Design review of a minibinder against a phosphatase-like domain

Target, from a beta-lactamase hydrolase-like protein with a phosphatase-like domain: MADIRRVTDAFAVAPQISEKDVEEIAAAGFKTIIANRPDGEGGIEQPRMGPIRAKAEALGLTFVALPFSGAPTPEIVERMGGILNEAPQPVLAYCRTGTRCITAWALTHAGQGTGQEIVDAAAGAGYDLSSIESLL

Starting binder, 89 residues: GRRLRRLLRRLRLPGYRQYYLYILAMMQNLLNKADNEAADEQFEDLFGPYEDDYEEIDVEEAEDEEEAEIIKKFKELMKKYLERKRARQ

Predicted complex (target, then binder):
Amino acid sequence: MADIRRVTDAFAVAPQISEKDVEEIAAAGFKTIIANRPDGEGGIEQPRMGPIRAKAEALGLTFVALPFSGAPTPEIVERMGGILNEAPQPVLAYCRTGTRCITAWALTHAGQGTGQEIVDAAAGAGYDLSSIESLL
Amino acid sequence: GRRLRRLLRRLRLPGYRQYYLYILAMMQNLLNKADNEAADEQFEDLFGPYEDDYEEIDVEEAEDEEEAEIIKKFKELMKKYLERKRARQ
Repeated sequence: MADIRRVTDAFAVAPQISEKDVEEIAAAGFKTIIANRPDGEGGIEQPRMGPIRAKAEALGLTFVALPFSGAPTPEIVERMGGILNEAPQPVLAYCRTGTRCITAWALTHAGQGTGQEIVDAAAGAGYDLSSIESLL
Repeated sequence: GRRLRRLLRRLRLPGYRQYYLYILAMMQNLLNKADNEAADEQFEDLFGPYEDDYEEIDVEEAEDEEEAEIIKKFKELMKKYLERKRARQ
């Protein structure tokens, strides 16, 4: 069962998903999956990106790989912003816990004067980003 | 390790020091939440990749005072996190 954590009408995050979860994600109306978790990070038990991509594309979803470890860098944030600008919405991004995904997403909004709204949306999905509100 | 050399190089790139100051603020905020499983998971996800390597960074290798302060604070927060993690086991 997919653990979909909705952030806005256009964006959601999730912990690691399985190939089966992709059917549920598609049925929920998502048009794009972003994979932020590198293969092998959780060892042999971690579902691989390849089969997840294949399932997503078979169901007509766009799949974008942007794997990274640790806190997002400025380069990752720039790439995430580019993907979010072009990808069909709504978008679901997954990593190990959703934390990397939502942090990268929030940072794409830096400098727009919407920091409180971004922090509030993240909190509604279960993530406390209050410490970076001033950057947003 | 490889991740540590990458960190040090990034601190010398234009704009990255401000980025790491915000990262340190996130680390501190998550550590201030005692007995919070979600905060511990978030810290692990964002900063756990450095836990085996952070001691190898020598503050004396810093190019200036700002870089030295970022490295000192990063090491302090990682040490505090690992002590809390160990106490929980």

The site includes the target's S69–P74 stretch, a basic patch around R96 and R100, and a largely nonpolar surface at T103, I132 and L135, with D128 nearby. Binder helix 2 runs from target P74 across the nonpolar surface, the following loop reaches D128, and helix 3 faces the basic patch and A71. The binder residues discussed lie between positions 10 and 50; R5 and everything from 69 upward belong to the target.

All structures and outcomes here are computed predictions, plausible but untested by experiment. Each candidate is compared with the reference, the best design so far, and its swaps carry forward only if it improves on that design.

1. Y22I and E44A change a helix 2 tyrosine resting on target L135 and a helix 3 glutamate grazing R96. Predicted affinity is retained at about the level of the reference, which stays in place. I22 contacts L107, I132 and L135, while binder D45 trades its R96 salt bridge for a hydrogen bond to the T97 backbone. Gains and losses may cancel.

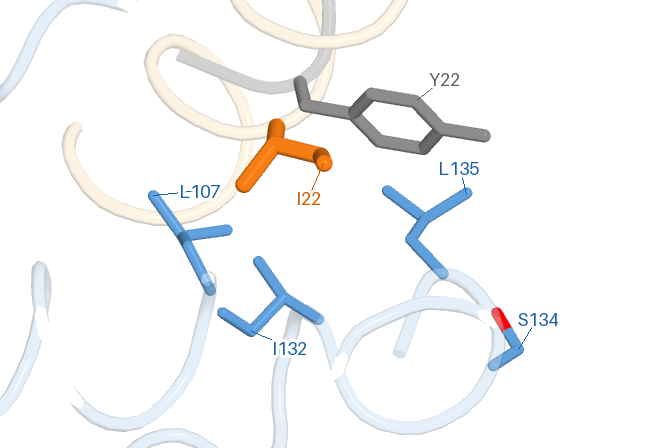
Y22I beside target L107, I132 and L135, with the old side chain gray, the new one orange and target residues blue. The close-ups each come from a single predicted structure, whose polar contacts are dashed; the text counts only contacts that most of the models share.

2. Y19Q and N29T both sit in helix 2, where Y19 lies along target P72, T73 and P74, hydrogen bonding to the backbone there, and N29 meets S131. The variant's modelled grip is looser than before. Q19 turns to L135 and T29 only brushes D128 and S131. Removing a ring from the prolines is a likely cost, though N29T may contribute.

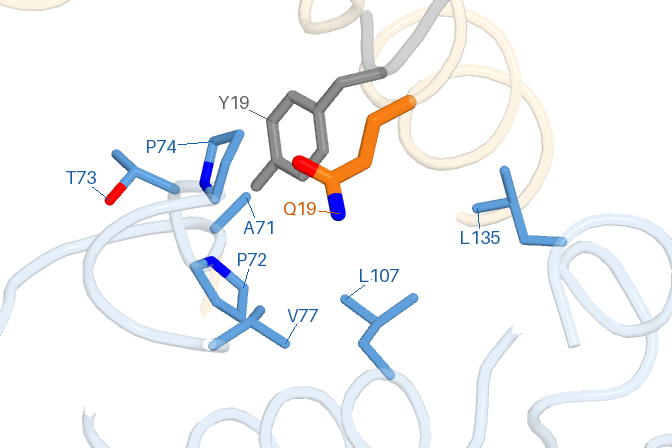
Y19Q with target P72, T73, P74 and L135.

3. K33Q, in the binder's loop, and E41F, in helix 3, replace residues that form salt bridges with target D128 and R96, respectively. Binding is computed to be weaker than that of the reference. Each new side chain barely reaches the old partner, so the loss of one or both charge pairs probably accounts for the decline.

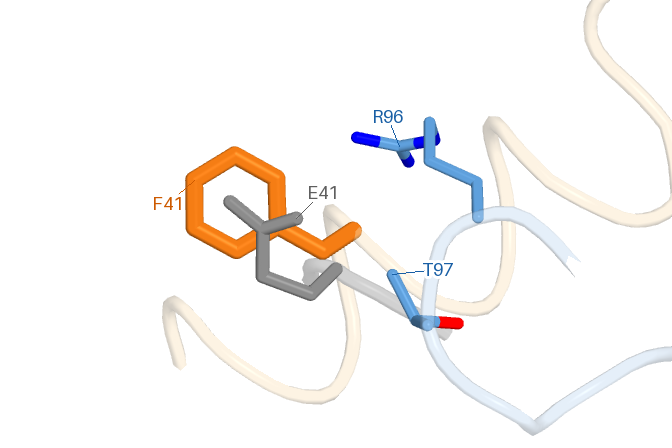
E41F near target R96 and T97.

4. M26W and L46W enlarge two nonpolar residues. M26 in helix 2 rests on target T103 and I132; L46 in helix 3 sits among A71, T99 and R100 and shares a backbone hydrogen bond with A71. The variant is expected to bind far more weakly than the reference. No reliable bound arrangement emerges, perhaps because tryptophan is too bulky at one or both positions.

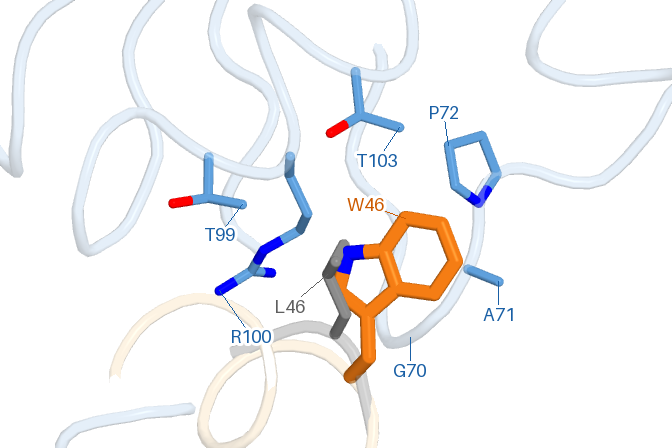
L46W among target A71, T99, R100 and T103.

5. Q18R and Y19F alter neighbours in helix 2. Q18 has no lasting target contact, while Y19 covers P72–P74 and hydrogen bonds to its backbone. Predicted affinity improves, and this candidate becomes the reference. F19 keeps the packing without the hydrogen bonds, R18 grazes L135, and binder Y22 leaves L135. The ring at 19 seems to matter more than its hydroxyl, but neither swap can take sole credit.

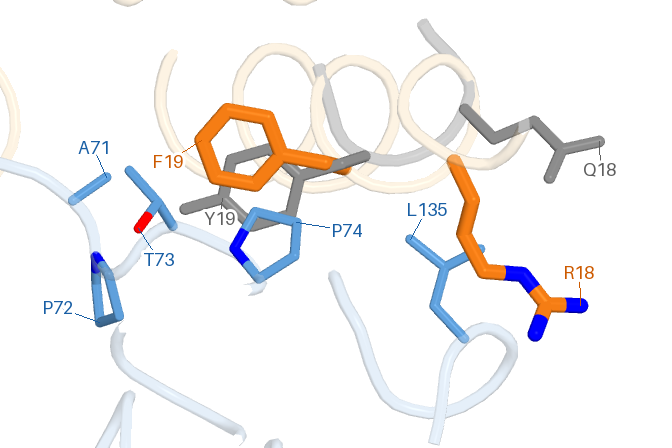
Y19F and Q18R with target P72, T73, P74 and L135.

6. R10M and F19L replace a helix 1 arginine paired with target E75 and the ring lying on P72–P74. The predicted grip is much looser than before. M10 settles on T73 and L19 on L107, while binder Y16 and Y22 lose their hydrogen bonds to E75 and P72. Leucine may be a poor substitute for a flat ring against proline, and the missing salt bridge could add to the cost.

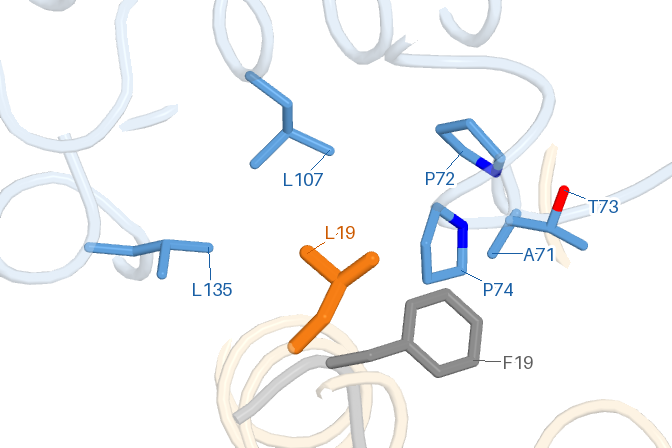
F19L with target P72, T73, P74 and L107.

7. A25R changes a helix 2 alanine that skims target S131 and I132, and E41Q changes a glutamate holding R96 by a salt bridge and a backbone hydrogen bond. Computed binding is on par with the reference, so neither swap is kept. R25 lies on S131 and L135 and hydrogen bonds to S134, while Q41 hardly contacts R96. Either the new contacts compensate or that salt bridge contributes little.

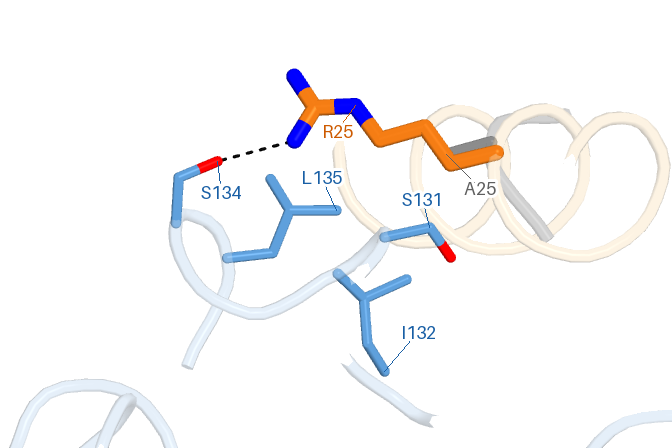
A25R beside target S131, S134 and L135.

8. E41Y and D45T replace two helix 3 acids. E41 pairs with target R96, and D45 bridges R96 and R100 while hydrogen bonding to T97. The variant is predicted to bind far more weakly than the reference. The model cannot place it with confidence. Removing both charges opposite the basic patch is a plausible cause, as is the bulk of tyrosine.

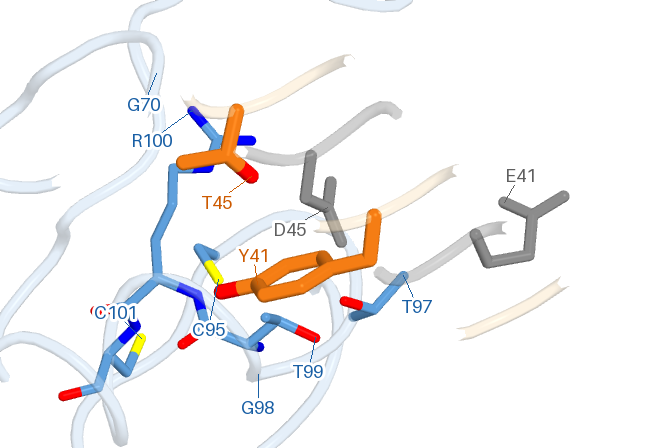
D45T and E41Y laid onto the reference's pose, near target T97, T99 and R100.

9. R18M in helix 2 and Y50L in helix 3 alter marginal contacts, R18 with target L135 and Y50 with G70 and A71. Predicted affinity is diminished versus the reference. Neither new residue holds a steady contact, and binder Y22 shifts from L107 to L135, losing its P72 hydrogen bond. The swapped residues' own contacts explain little, so the effect may be indirect.

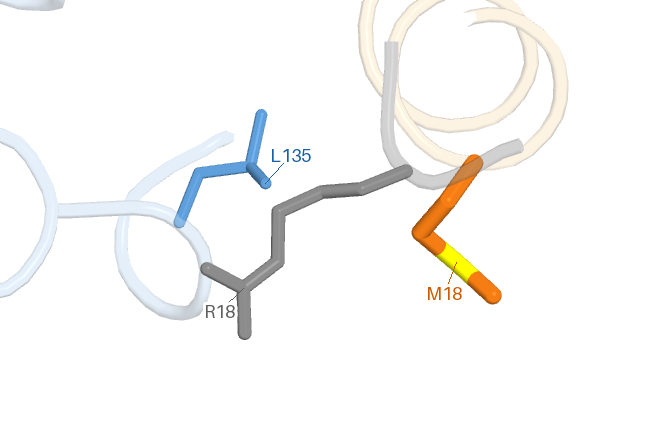
R18M near target L135.

10. F19Y restores the hydroxyl to the ring on target P72–P74, and D45E lengthens the acid that engages R96, T97 and R100. The modelled grip is about as tight as before, and the reference stands. Y19 rests on T73 and P74. E45 keeps the R100 salt bridge and hydrogen bonds to T97 and the R96 backbone, suggesting that either acid can serve here.

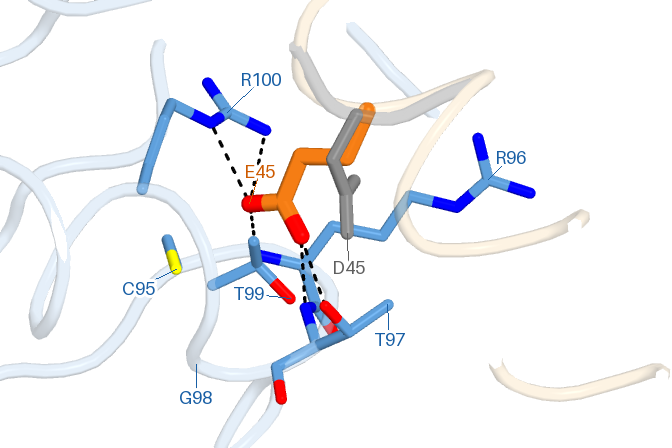
D45E among target R96, T97 and R100.

11. F19V and Y50T exchange two rings for small branched side chains. F19 covers target P72–P74, and Y50 lightly touches G70 and A71. Binding is computed to be far weaker than that of the reference. There is no dependable pose to inspect, but the result fits a need for an aromatic residue at 19, with Y50T possibly contributing.

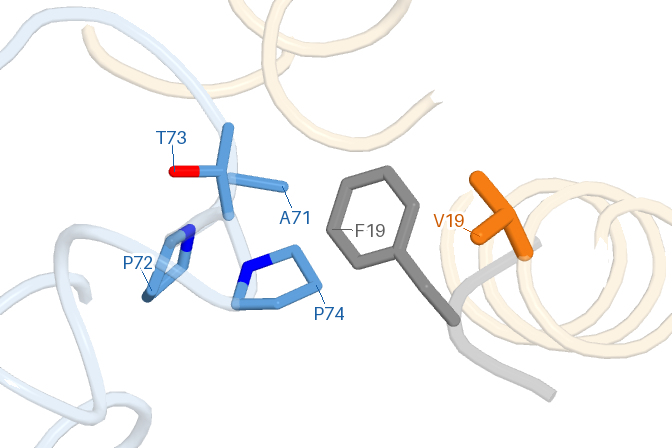
F19V laid onto the reference's pose, beside target P72, T73 and P74.

12. Y22Q and E41Y affect helices 2 and 3. Y22 contacts target L107 and I132 and hydrogen bonds to the P72 backbone, while E41 pairs with R96. Much weaker binding than the reference is expected. The binder shifts, with Q22 reaching S134 and L135 and Y41 reaching R5 and T97. Binder D45 loses its R96 salt bridge and L46 its A71 hydrogen bond, losses the new contacts apparently cannot repay.

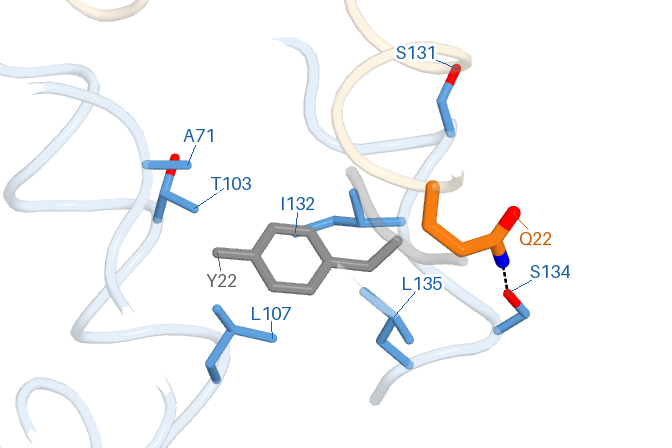
Y22Q with target L107, I132, S134 and L135.

13. N29L and L46F replace the asparagine on target S131 and the leucine fitted among A71, T99 and R100. Predicted affinity falls sharply versus the reference. No trustworthy placement is found. As with tryptophan, a ring at 46 may crowd the site, although neither candidate separates this from the accompanying swap.

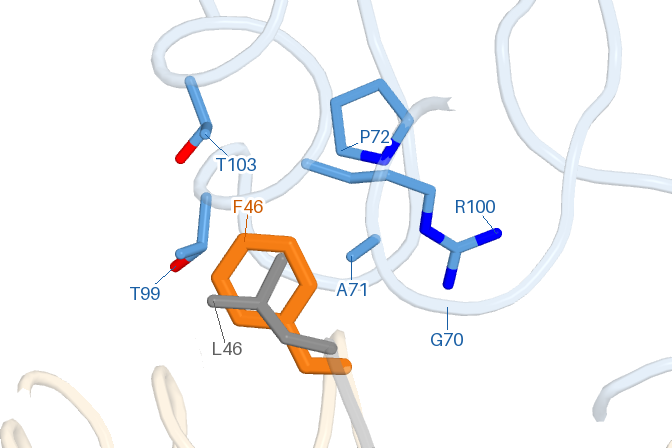
L46F among target A71, T99, R100 and T103.

14. A38E and P49A both lie in helix 3, where A38 has no stable target contact and P49 rests on S69 and G70. The predicted grip is tighter than before, making this candidate the reference. E38 forms a salt bridge with target R5, A49 stays on S69, and binder A25 and N29 gain hydrogen bonds to S131 and D128, though D45 loses its R96 salt bridge. The added charge pair, a more regular helix without proline, or both may be responsible.

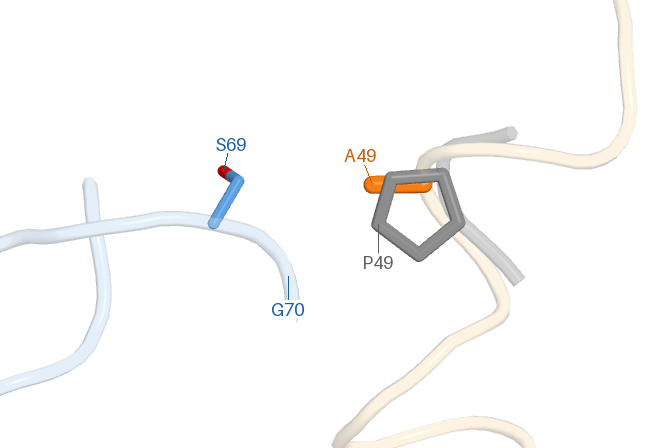
P49A beside target S69 and G70.

15. Y22L and G48A change a tyrosine that now contacts target A71, T103, L107 and I132 and hydrogen bonds to the P72 backbone, and a helix 3 glycine with no steady contact. Modelled binding is far weaker than that of the reference. L22 contacts L107, I132 and L135 but gives up A71, T103 and P72, and A48 finds no steady partner. Since isoleucine at 22 is tolerated in the starting design, tyrosine may matter more in this reference, or G48A may carry a cost the contacts do not show.

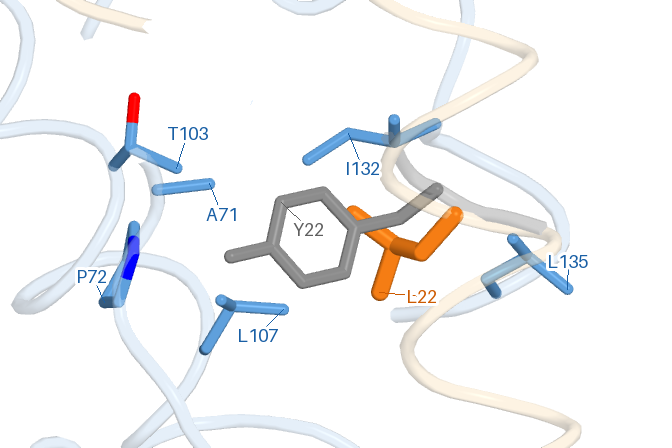
Y22L with target A71, P72, T103, L107 and I132.

16. K33Y and E41Q replace the charged partners of target D128 and R96. The variant is expected to bind more weakly than the reference. Both salt bridges become hydrogen bonds to the same residues, probably a poorer match for charged groups. E41Q is tolerated alongside A25R, which points tentatively to the loss of K33.

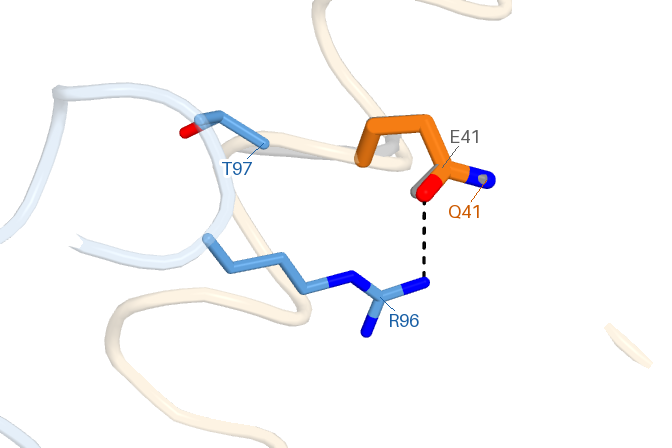
E41Q near target R96 and T97.

The best design is candidate 14, which carries Q18R, Y19F, A38E and P49A and is predicted to bind far better than the start, with a confidently modelled interface: GRRLRRLLRRLRLPGYRRFYLYILAMMQNLLNKADNEEADEQFEDLFGAYEDDYEEIDVEEAEDEEEAEIIKKFKELMKKYLERKRARQ

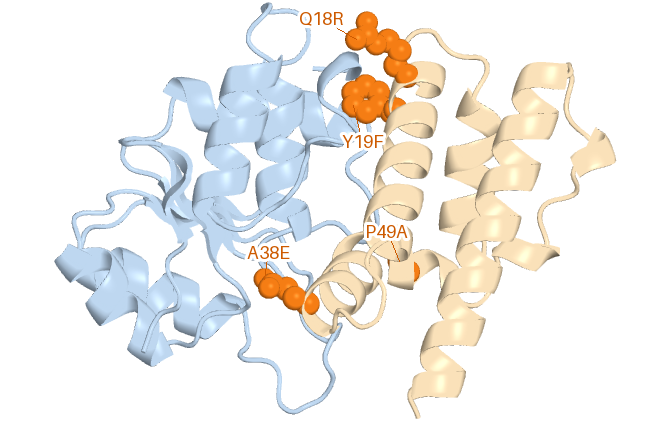
The final complex, with the target pale blue, the binder pale orange and side chains that differ from the start as orange spheres.

Because all swaps come in pairs, the preferences at single positions are inferences. On helix 2, the predictions favor an aromatic residue at 19, joining Y16 against target P74; candidates with glutamine, leucine or valine there all fare worse. They also favor Y22, which spans the nonpolar surface at L107 and I132 and reaches the P72 backbone. Flexible, nonpolar M26 rests on L129 and I132, polar N29 meets D128 and S131, and R18 hydrogen bonds to the L135 backbone. In the loop, a positive charge at 33 suits target D128.

On helix 3, the predictions favor acids facing the target's arginines: aspartate or glutamate at 45 for R100, E38 for R5 and, less certainly, E41 for R96. Leucine fits at 46, where its backbone pairs with target A71, while small A49 and aromatic Y50 cover S69–A71. The changes they disfavor are large rings at 46, tryptophan at 26, aromatics at 41, loss of the ring at 19 or 50, and neutral residues at 33 or 45.